Side-chain changes in a nanobody against a Roseobacteraceae tail assembly chaperone

The starting design was a 120-residue nanobody (VHH) that sat with all three CDR loops against a largely helical surface of its target, a tail assembly chaperone from Roseobacteraceae, or possibly one domain of it. All structures and binding effects here were computed, not measured.

Target sequence: MDLNQLDMAEYAAAGAVLEVRHPATDEILMGDDKKPMTITLLGADSPAFKRAVQDIQAANQKRKNVSPAEQERNTVNALARATVGWSDNWTWDGQPFPYSPENCRRLYSERPWTRTQVDEFIADRANFFVKA

Starting nanobody: EVQLVESGGGLVQAGGSLRLSCAASGFSVDERRMYWYRQAPGKEREWVAAIGFLGATDYADSVKGRFTISRDNSKNTVYLQMNSLKPEDTAVYYCNVRVYRRHVPVENYWGQGTQVTVSS

Computed backbone of the complex, before any changes:
Amino acid sequence: MDLNQLDMAEYAAAGAVLEVRHPATDEILMGDDKKPMTITLLGADSPAFKRAVQDIQAANQKRKNVSPAEQERNTVNALARATVGWSDNWTWDGQPFPYSPENCRRLYSERPWTRTQVDEFIADRANFFVKA
Amino acid sequence: EVQLVESGGGLVQAGGSLRLSCAASGFSVDERRMYWYRQAPGKEREWVAAIGFLGATDYADSVKGRFTISRDNSKNTVYLQMNSLKPEDTAVYYCNVRVYRRHVPVENYWGQGTQVTVSS
Repeated sequence: MDLNQLDMAEYAAAGAVLEVRHPATDEILMGDDKKPMTITLLGADSPAFKRAVQDIQAANQKRKNVSPAEQERNTVNALARATVGWSDNWTWDGQPFPYSPENCRRLYSERPWTRTQVDEFIADRANFFVKA
Repeated sequence: EVQLVESGGGLVQAGGSLRLSCAASGFSVDERRMYWYRQAPGKEREWVAAIGFLGATDYADSVKGRFTISRDNSKNTVYLQMNSLKPEDTAVYYCNVRVYRRHVPVENYWGQGTQVTVSS
């Protein structure tokens, strides 16, 4: 195995697609179009995500304690910086819910089970080694 | 191979404290979201606490303020500090990790569990 083939930062930066699952049944969620609801993510080894973590660490160095609410905001922001889009079949309150940085932070804040799946997906390097 | 081994359970009086440990092998605890669950006799297994790979913690309402999840990456171990224990905390406590893979069912790995008994 040539180590040039194992640049995990390049694989993480190329991204991968998570098929979002129901938080109780683990079945893949389907939009009204009968297609999977998906989120496109960068891996934990990606430069963008590493920078997000570094920014959080730098901000925390100026503080004595990080509250639970602040830790939650930091997690949401870091995972949002690893998020590059989602499928166009998302709805919220009967309305289209398109990807944007603002909508991403809202989703991860108001539906924490979504960011739990994102967390678990981006941490696993195997999800990014397999080409899309 | 992923393995999880819980320890630290025992008998304790109400109001007491225990610290559970989950030693992990086959992966690094700082690279995965780690969970504690519990199962009381005759009840379904319920979620108790989680720690994400970024270190953020989350708790079930029934234990919030009394239990603390933490980890020691150098020992590859996750902890559950349980304070102000109540008889309703009596259960087998399980460590868990979940693996999301493309095109396969979600994989759950469980330890064997450790018994916690809280006497009144």

Numbering is sequential along each chain, with no antibody scheme applied. In CDR1, Glu31 and Arg32 formed salt bridges with target Arg125 and Asp124 respectively, Arg33 lay against target Thr116, Asp119 and Glu120, and Tyr35 hydrogen-bonded to that glutamate. In CDR2, Phe53 and Leu54 covered a mostly hydrophobic patch around target Phe49. In CDR3, Arg98 and Arg101 paired with target Asp26 and Asp124, while Tyr100, Val104 and Val106 gathered around target Arg21. Each candidate was built on, and compared with, the best design so far: the incumbent.

1. Arg102Lys was tried, and predicted binding held about steady. The CDR3 arginine had only grazed target Ala16, Val17, Asn127 and Val130. Lysine kept the positive charge and hydrogen-bonded with Asn127, and binder Gly55 gained a backbone hydrogen bond to target Gln71. These additions brought no clear benefit, so the starting design stayed.

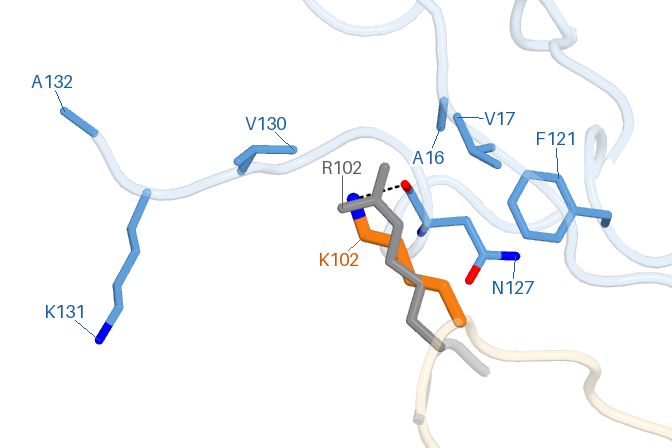
Arg102Lys, with the old side chain in gray, the new one in orange, and target residues including Val17, Asn127 and Val130 in blue. Dashes in these pictures mark polar contacts in a single prediction; only those that persist from model to model count as bonds in the text.

2. For Arg98Asn/Arg101Phe, binding was expected to fall. Neither neutral replacement could reproduce the arginines' salt bridges to target Asp26 and Asp124, which was the likely cost. The candidate could not be placed reliably on the target, so its new contacts were unknown.

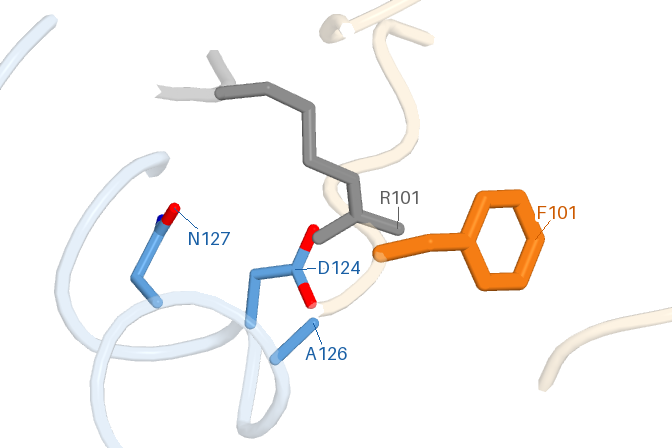
Arg101Phe overlaid on the earlier pose, with target Asp124, Ala126 and Asn127.

3. Arg32Gly/Arg33Lys/Phe53Gly in the binder weakened modelled binding. The glycines removed the side chain paired with target Asp124 and the ring nestled among target Ala44, Phe49, Asp119, Ile122 and Ala123, while lysine preserved the charge at 33. No dependable pose emerged, and the blame could not be divided.

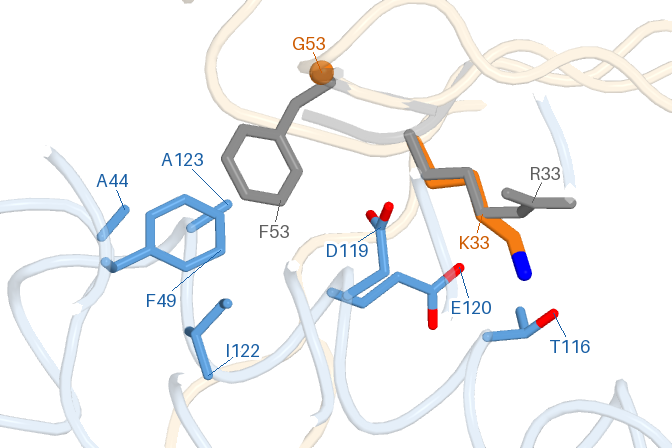
Arg33Lys/Phe53Gly overlaid on the earlier pose, with target Phe49, Asp119, Glu120 and Ile122.

4. Leu54Gly/Pro105Leu was a predicted loss for binding. Binder Leu54 had rested on target Phe49 and Thr75, whereas Pro105 only brushed target Arg21. Lost hydrophobic packing or a floppier CDR3 could each have contributed, but the binding geometry was too uncertain to tell.

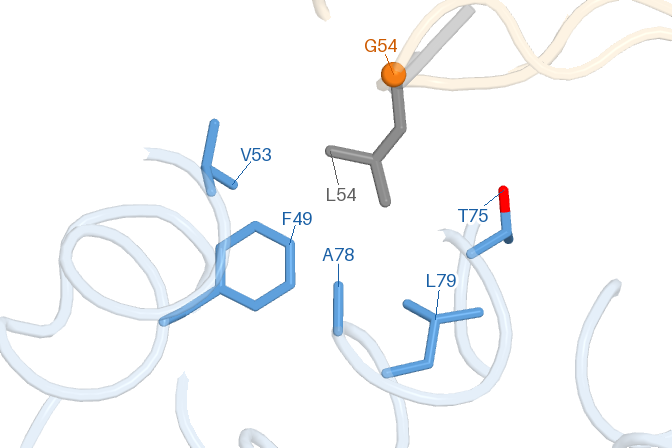
Leu54Gly overlaid on the earlier pose, with target Phe49, Thr75 and Leu79.

5. Glu31Gly/Arg33Thr/Arg102Gly made the binder less sticky in the prediction, with no reliable placement. Together the changes removed the partner of target Arg125, shortened the side chain lying along target Asp119 and Glu120, and stripped a lightly engaged CDR3 arginine. The glycines may also have loosened both loops.

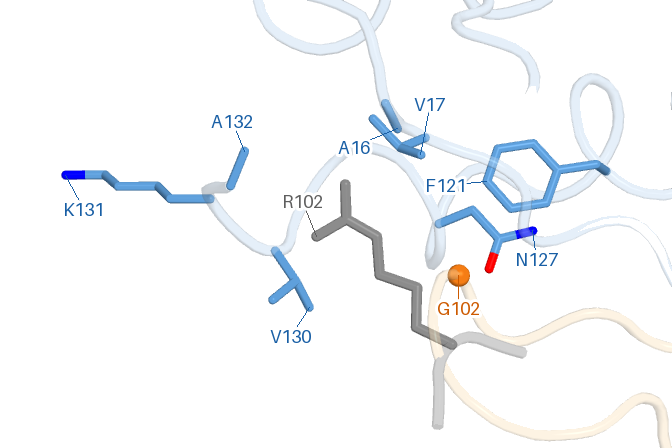
Arg102Gly overlaid on the earlier pose, with target Val17, Asn127 and Val130.

6. Next came Val99Lys, which diminished computed binding. The valine had scarcely reached target Asp124, and the lysine variant had no trustworthy pose, so contacts did not explain the result. A nearby acid was evidently not enough to make an extra positive charge useful.

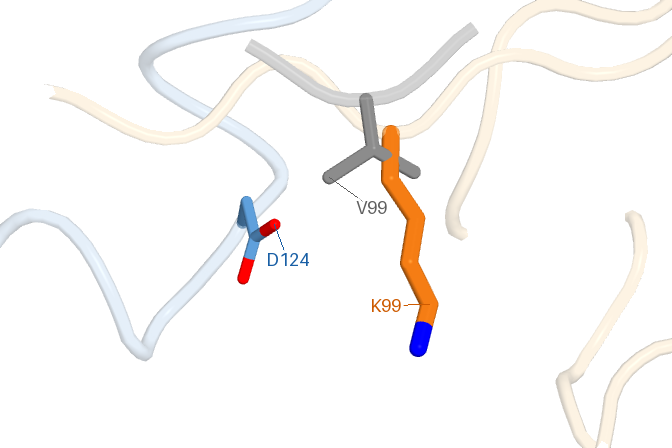
Val99Lys with target Asp124.

7. Ala56Val/Arg98Leu/Val104Ala was tried, and predicted binding dropped. Leucine could not keep the salt bridge to target Asp26, and valine added bulk where Ala56 had skimmed target Gln71 and Thr75. Binder Val104 had a backbone hydrogen bond to target Arg21, which alanine could in principle retain. Without a credible pose, the cause stayed open.

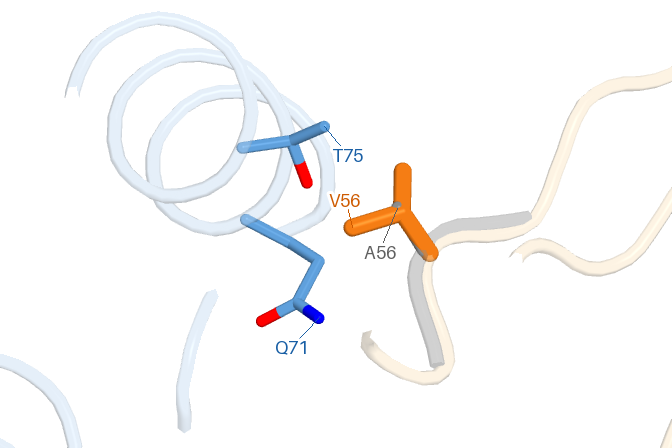
Ala56Val overlaid on the earlier pose, with target Gln71 and Thr75.

8. For Leu54Ile/Tyr100Leu, binding was expected to rise, and this candidate became the incumbent. Ile54 kept the contacts with target Phe49 and Thr75. Leu100 traded the tyrosine's charged neighbours, target Arg21 and Glu120, for hydrophobic Leu18 and Phe121, while retaining Gln117 and the backbone hydrogen bond to Asn127. Binder Arg98 gained a salt bridge to target Glu120, and binder Arg102 settled against target Phe121. Better matching of greasy and charged groups plausibly helped, though neither change was tested alone.

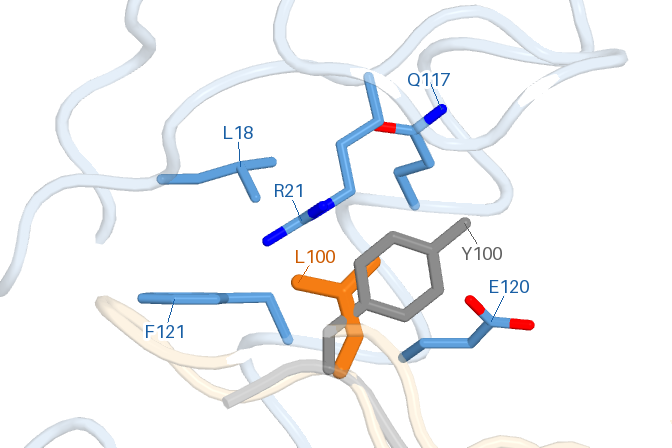
Tyr100Leu with target Leu18, Arg21, Gln117, Glu120 and Phe121.

9. Arg101His in CDR3 greatly weakened modelled binding and left no convincing pose. The arginine had lain against target Asp124 and Ala126, forming a salt bridge with the former. Histidine is shorter and mostly uncharged at neutral pH, so it probably supplied neither the reach nor the charge.

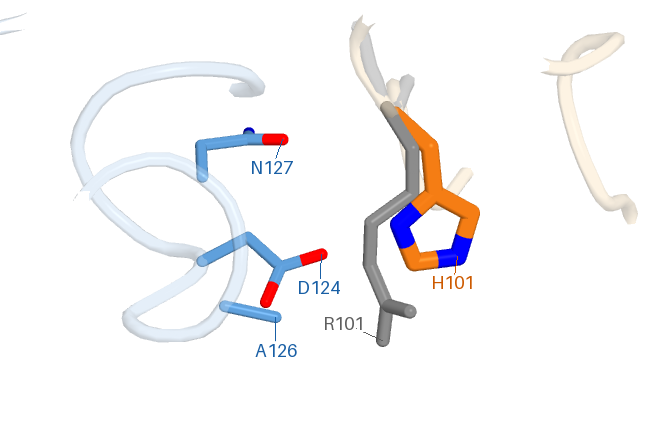
Arg101His with target Asp124, Ala126 and Asn127.

10. Phe53Met was a large predicted gain and was carried forward. Methionine touched the same target residues as the ring (Ala44, Phe49, Asp119, Ile122 and Ala123) and added a backbone hydrogen bond to Asp119, while binder Ile54 now reached target Leu79. Binder Arg33, Ala56 and Leu100 lost their packing against target Asp119, Thr75 and Leu18 respectively. A slimmer, flexible hydrophobic side chain may have let CDR2 seat well enough to outweigh those losses.

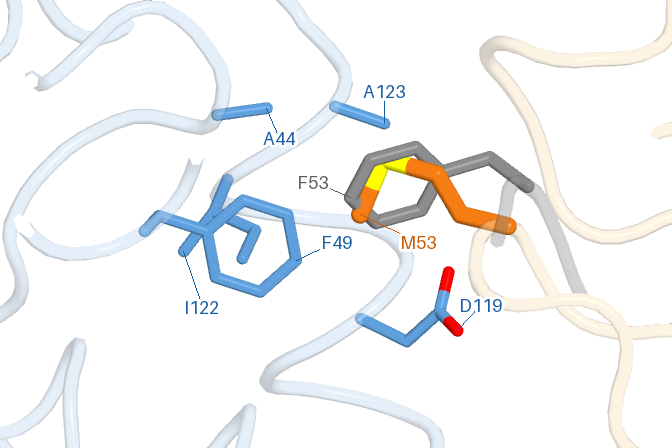
Phe53Met with target Ala44, Phe49, Asp119, Ile122 and Ala123.

11. Arg32Glu/Ala56Pro/Arg101Tyr left the binder far less sticky in the prediction. Both arginines that paired with target Asp124 were gone, and one had become an acid likely to repel it. Proline could also have strained CDR2 beside target Gln71. The pose was too uncertain to check either explanation.

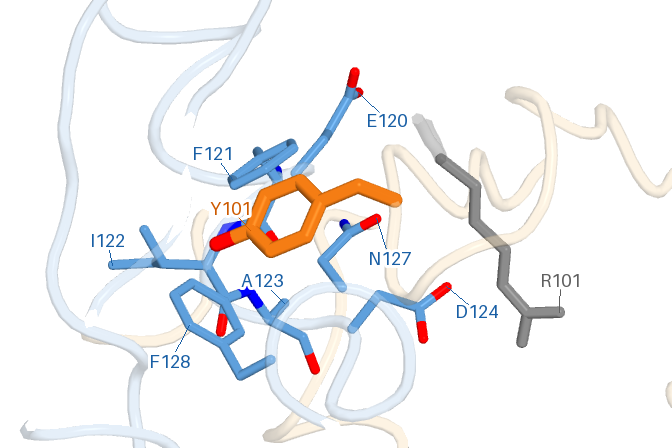
Arg101Tyr overlaid on the earlier pose, with target Glu120, Asp124 and Asn127.

12. With Arg32Gln/Arg102Glu, computed binding was sharply diminished and no firm placement emerged. Glutamine gave up the salt bridge to target Asp124. Binder Arg102 had by now been leaning on target Phe121 and hydrogen-bonding with Asn127, and reversing its charge probably also suited this acidic surface poorly.

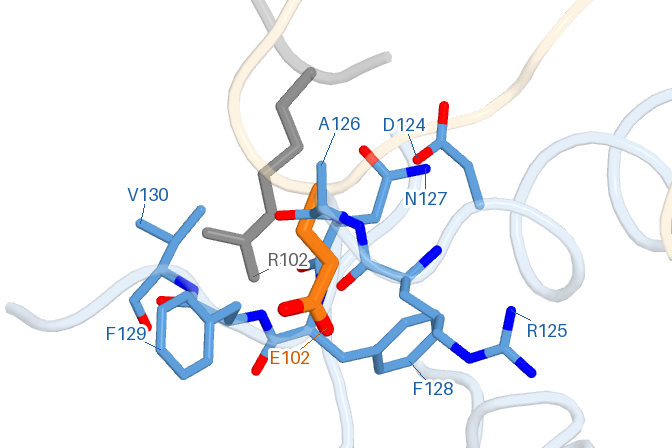
Arg102Glu overlaid on the earlier pose, with target Asp124, Asn127 and Val130.

13. Asp30Gly/Ala56Asp/Asp58Ser was tried, and predicted binding rose, so all three changes were kept. Positions 30 and 58 had no persistent target contact before or after. Asp56 kept the alanine's contact with target Gln71 and added Thr75, despite sitting near the like-charged target Asp119. The extra packing, the binder's lower net negative charge or altered loop shape might each have helped.

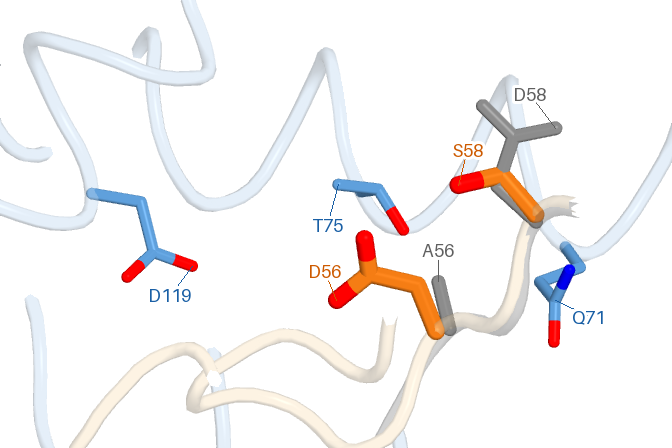
Ala56Asp/Asp58Ser with target Gln71, Thr75 and Asp119.

14. For Arg101Asn, binding was expected to fall steeply. The salt bridge to target Asp124 and the packing against Ala126 gave way to glancing contacts with target Arg21, Asp124 and Asn127. As with histidine, a shorter polar side chain seemed unable to replace a long, positively charged one.

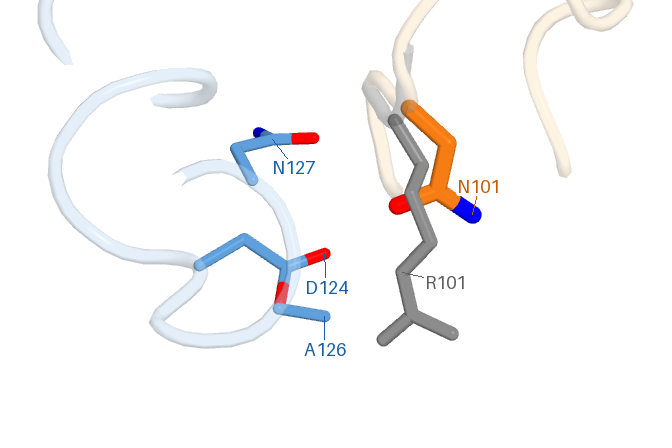
Arg101Asn with target Asp124, Ala126 and Asn127.

15. Asp56Ser in CDR2 weakened modelled binding. Serine still touched target Gln71 and Thr75, added a hydrogen bond to Thr75 and removed the like-charge pairing with target Asp119. All of that looked favorable, so the contacts did not account for the preference for aspartate.

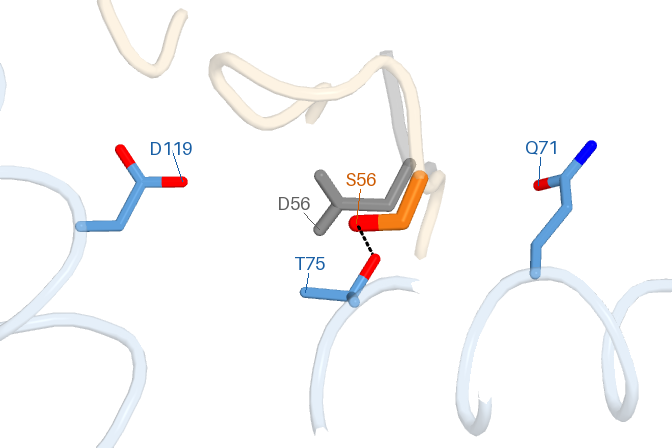
Asp56Ser with target Gln71, Thr75 and Asp119.

16. Arg32Tyr/Arg33Tyr/Leu100Lys was a large predicted loss, with no dependable pose. The tyrosines removed positive charge facing target Asp119, Glu120 and Asp124, while lysine introduced a charge where leucine had met target Leu18 and Phe121. Either mismatch could have been responsible.

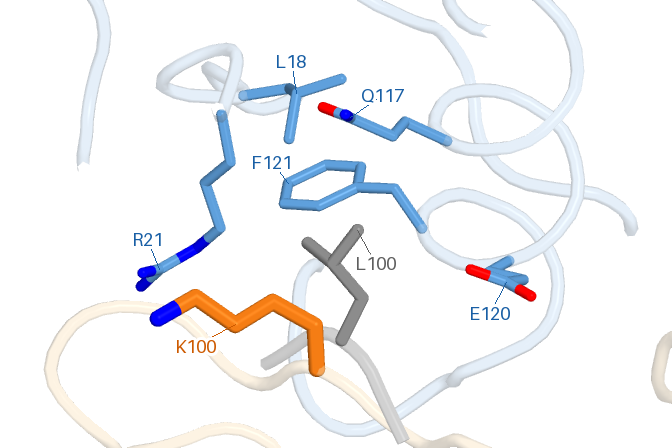
Leu100Lys overlaid on the earlier pose, with target Leu18, Gln117 and Phe121.

17. Met53Leu/Asp56Asn/Val106Ile made the binder less sticky, by prediction. Leu53 kept the backbone hydrogen bond to target Asp119 but no longer packed against that residue or Ala44. Asn56 still met target Gln71 and Thr75, and Ile106 still met target Arg21 and Asp26. Branched leucine may have fitted less well, but replacing Asp56 had already proved costly on its own.

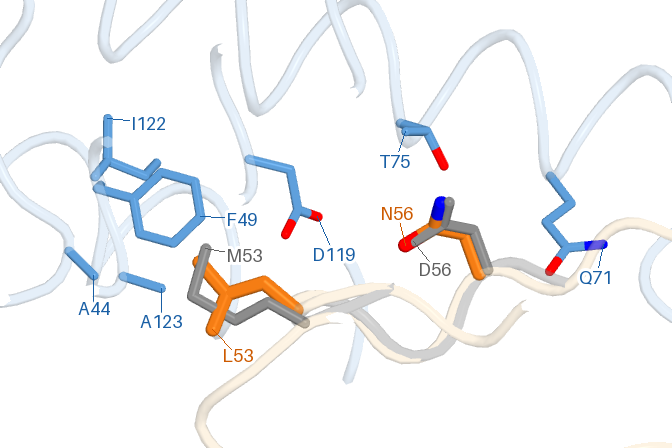
Met53Leu/Asp56Asn with target Ala44, Phe49, Gln71, Thr75 and Asp119.

The best design overall was candidate 13, which carried Asp30Gly/Phe53Met/Leu54Ile/Ala56Asp/Asp58Ser/Tyr100Leu. It was predicted to bind far better than the start, and its interface was modelled with confidence.

Final nanobody: EVQLVESGGGLVQAGGSLRLSCAASGFSVGERRMYWYRQAPGKEREWVAAIGMIGDTSYADSVKGRFTISRDNSKNTVYLQMNSLKPEDTAVYYCNVRVLRRHVPVENYWGQGTQVTVSS

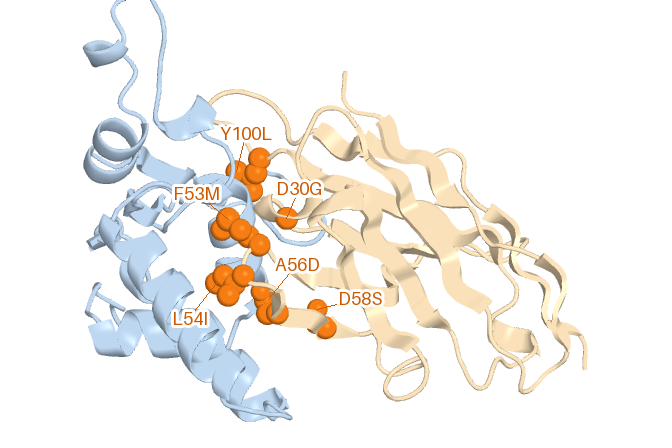
The final complex, with the target in pale blue, the binder in pale orange and side chains that differ from the start as orange spheres.

For this target, the predictions favored long, positive side chains facing its acids. The clearest case was binder Arg101 at target Asp124, where both single replacements were very costly. Binder Arg32 shared that aspartate, Arg33 lay along target Asp119 and Glu120, and Arg98 bridged target Asp26 and Glu120. Those three looked worth keeping too, although they were only changed in combinations.

The predictions also favored aliphatic side chains on the hydrophobic patches. Methionine at 53, against target Phe49 and Ile122, was the only gain traced to a single change. Isoleucine at 54, also on target Phe49, and leucine at 100, on target Leu18 and Phe121, were favored as a pair. At 56, aspartate beat serine for reasons the contacts did not reveal.

The things to avoid, by these predictions, were neutralizing or reversing the interface arginines, placing lysine at 99, and combinations that cut 53 or 54 down to glycine or put a charge at 100. An added hydrogen bond, as with Lys102 or Ser56, was not in itself a sign of better predicted binding.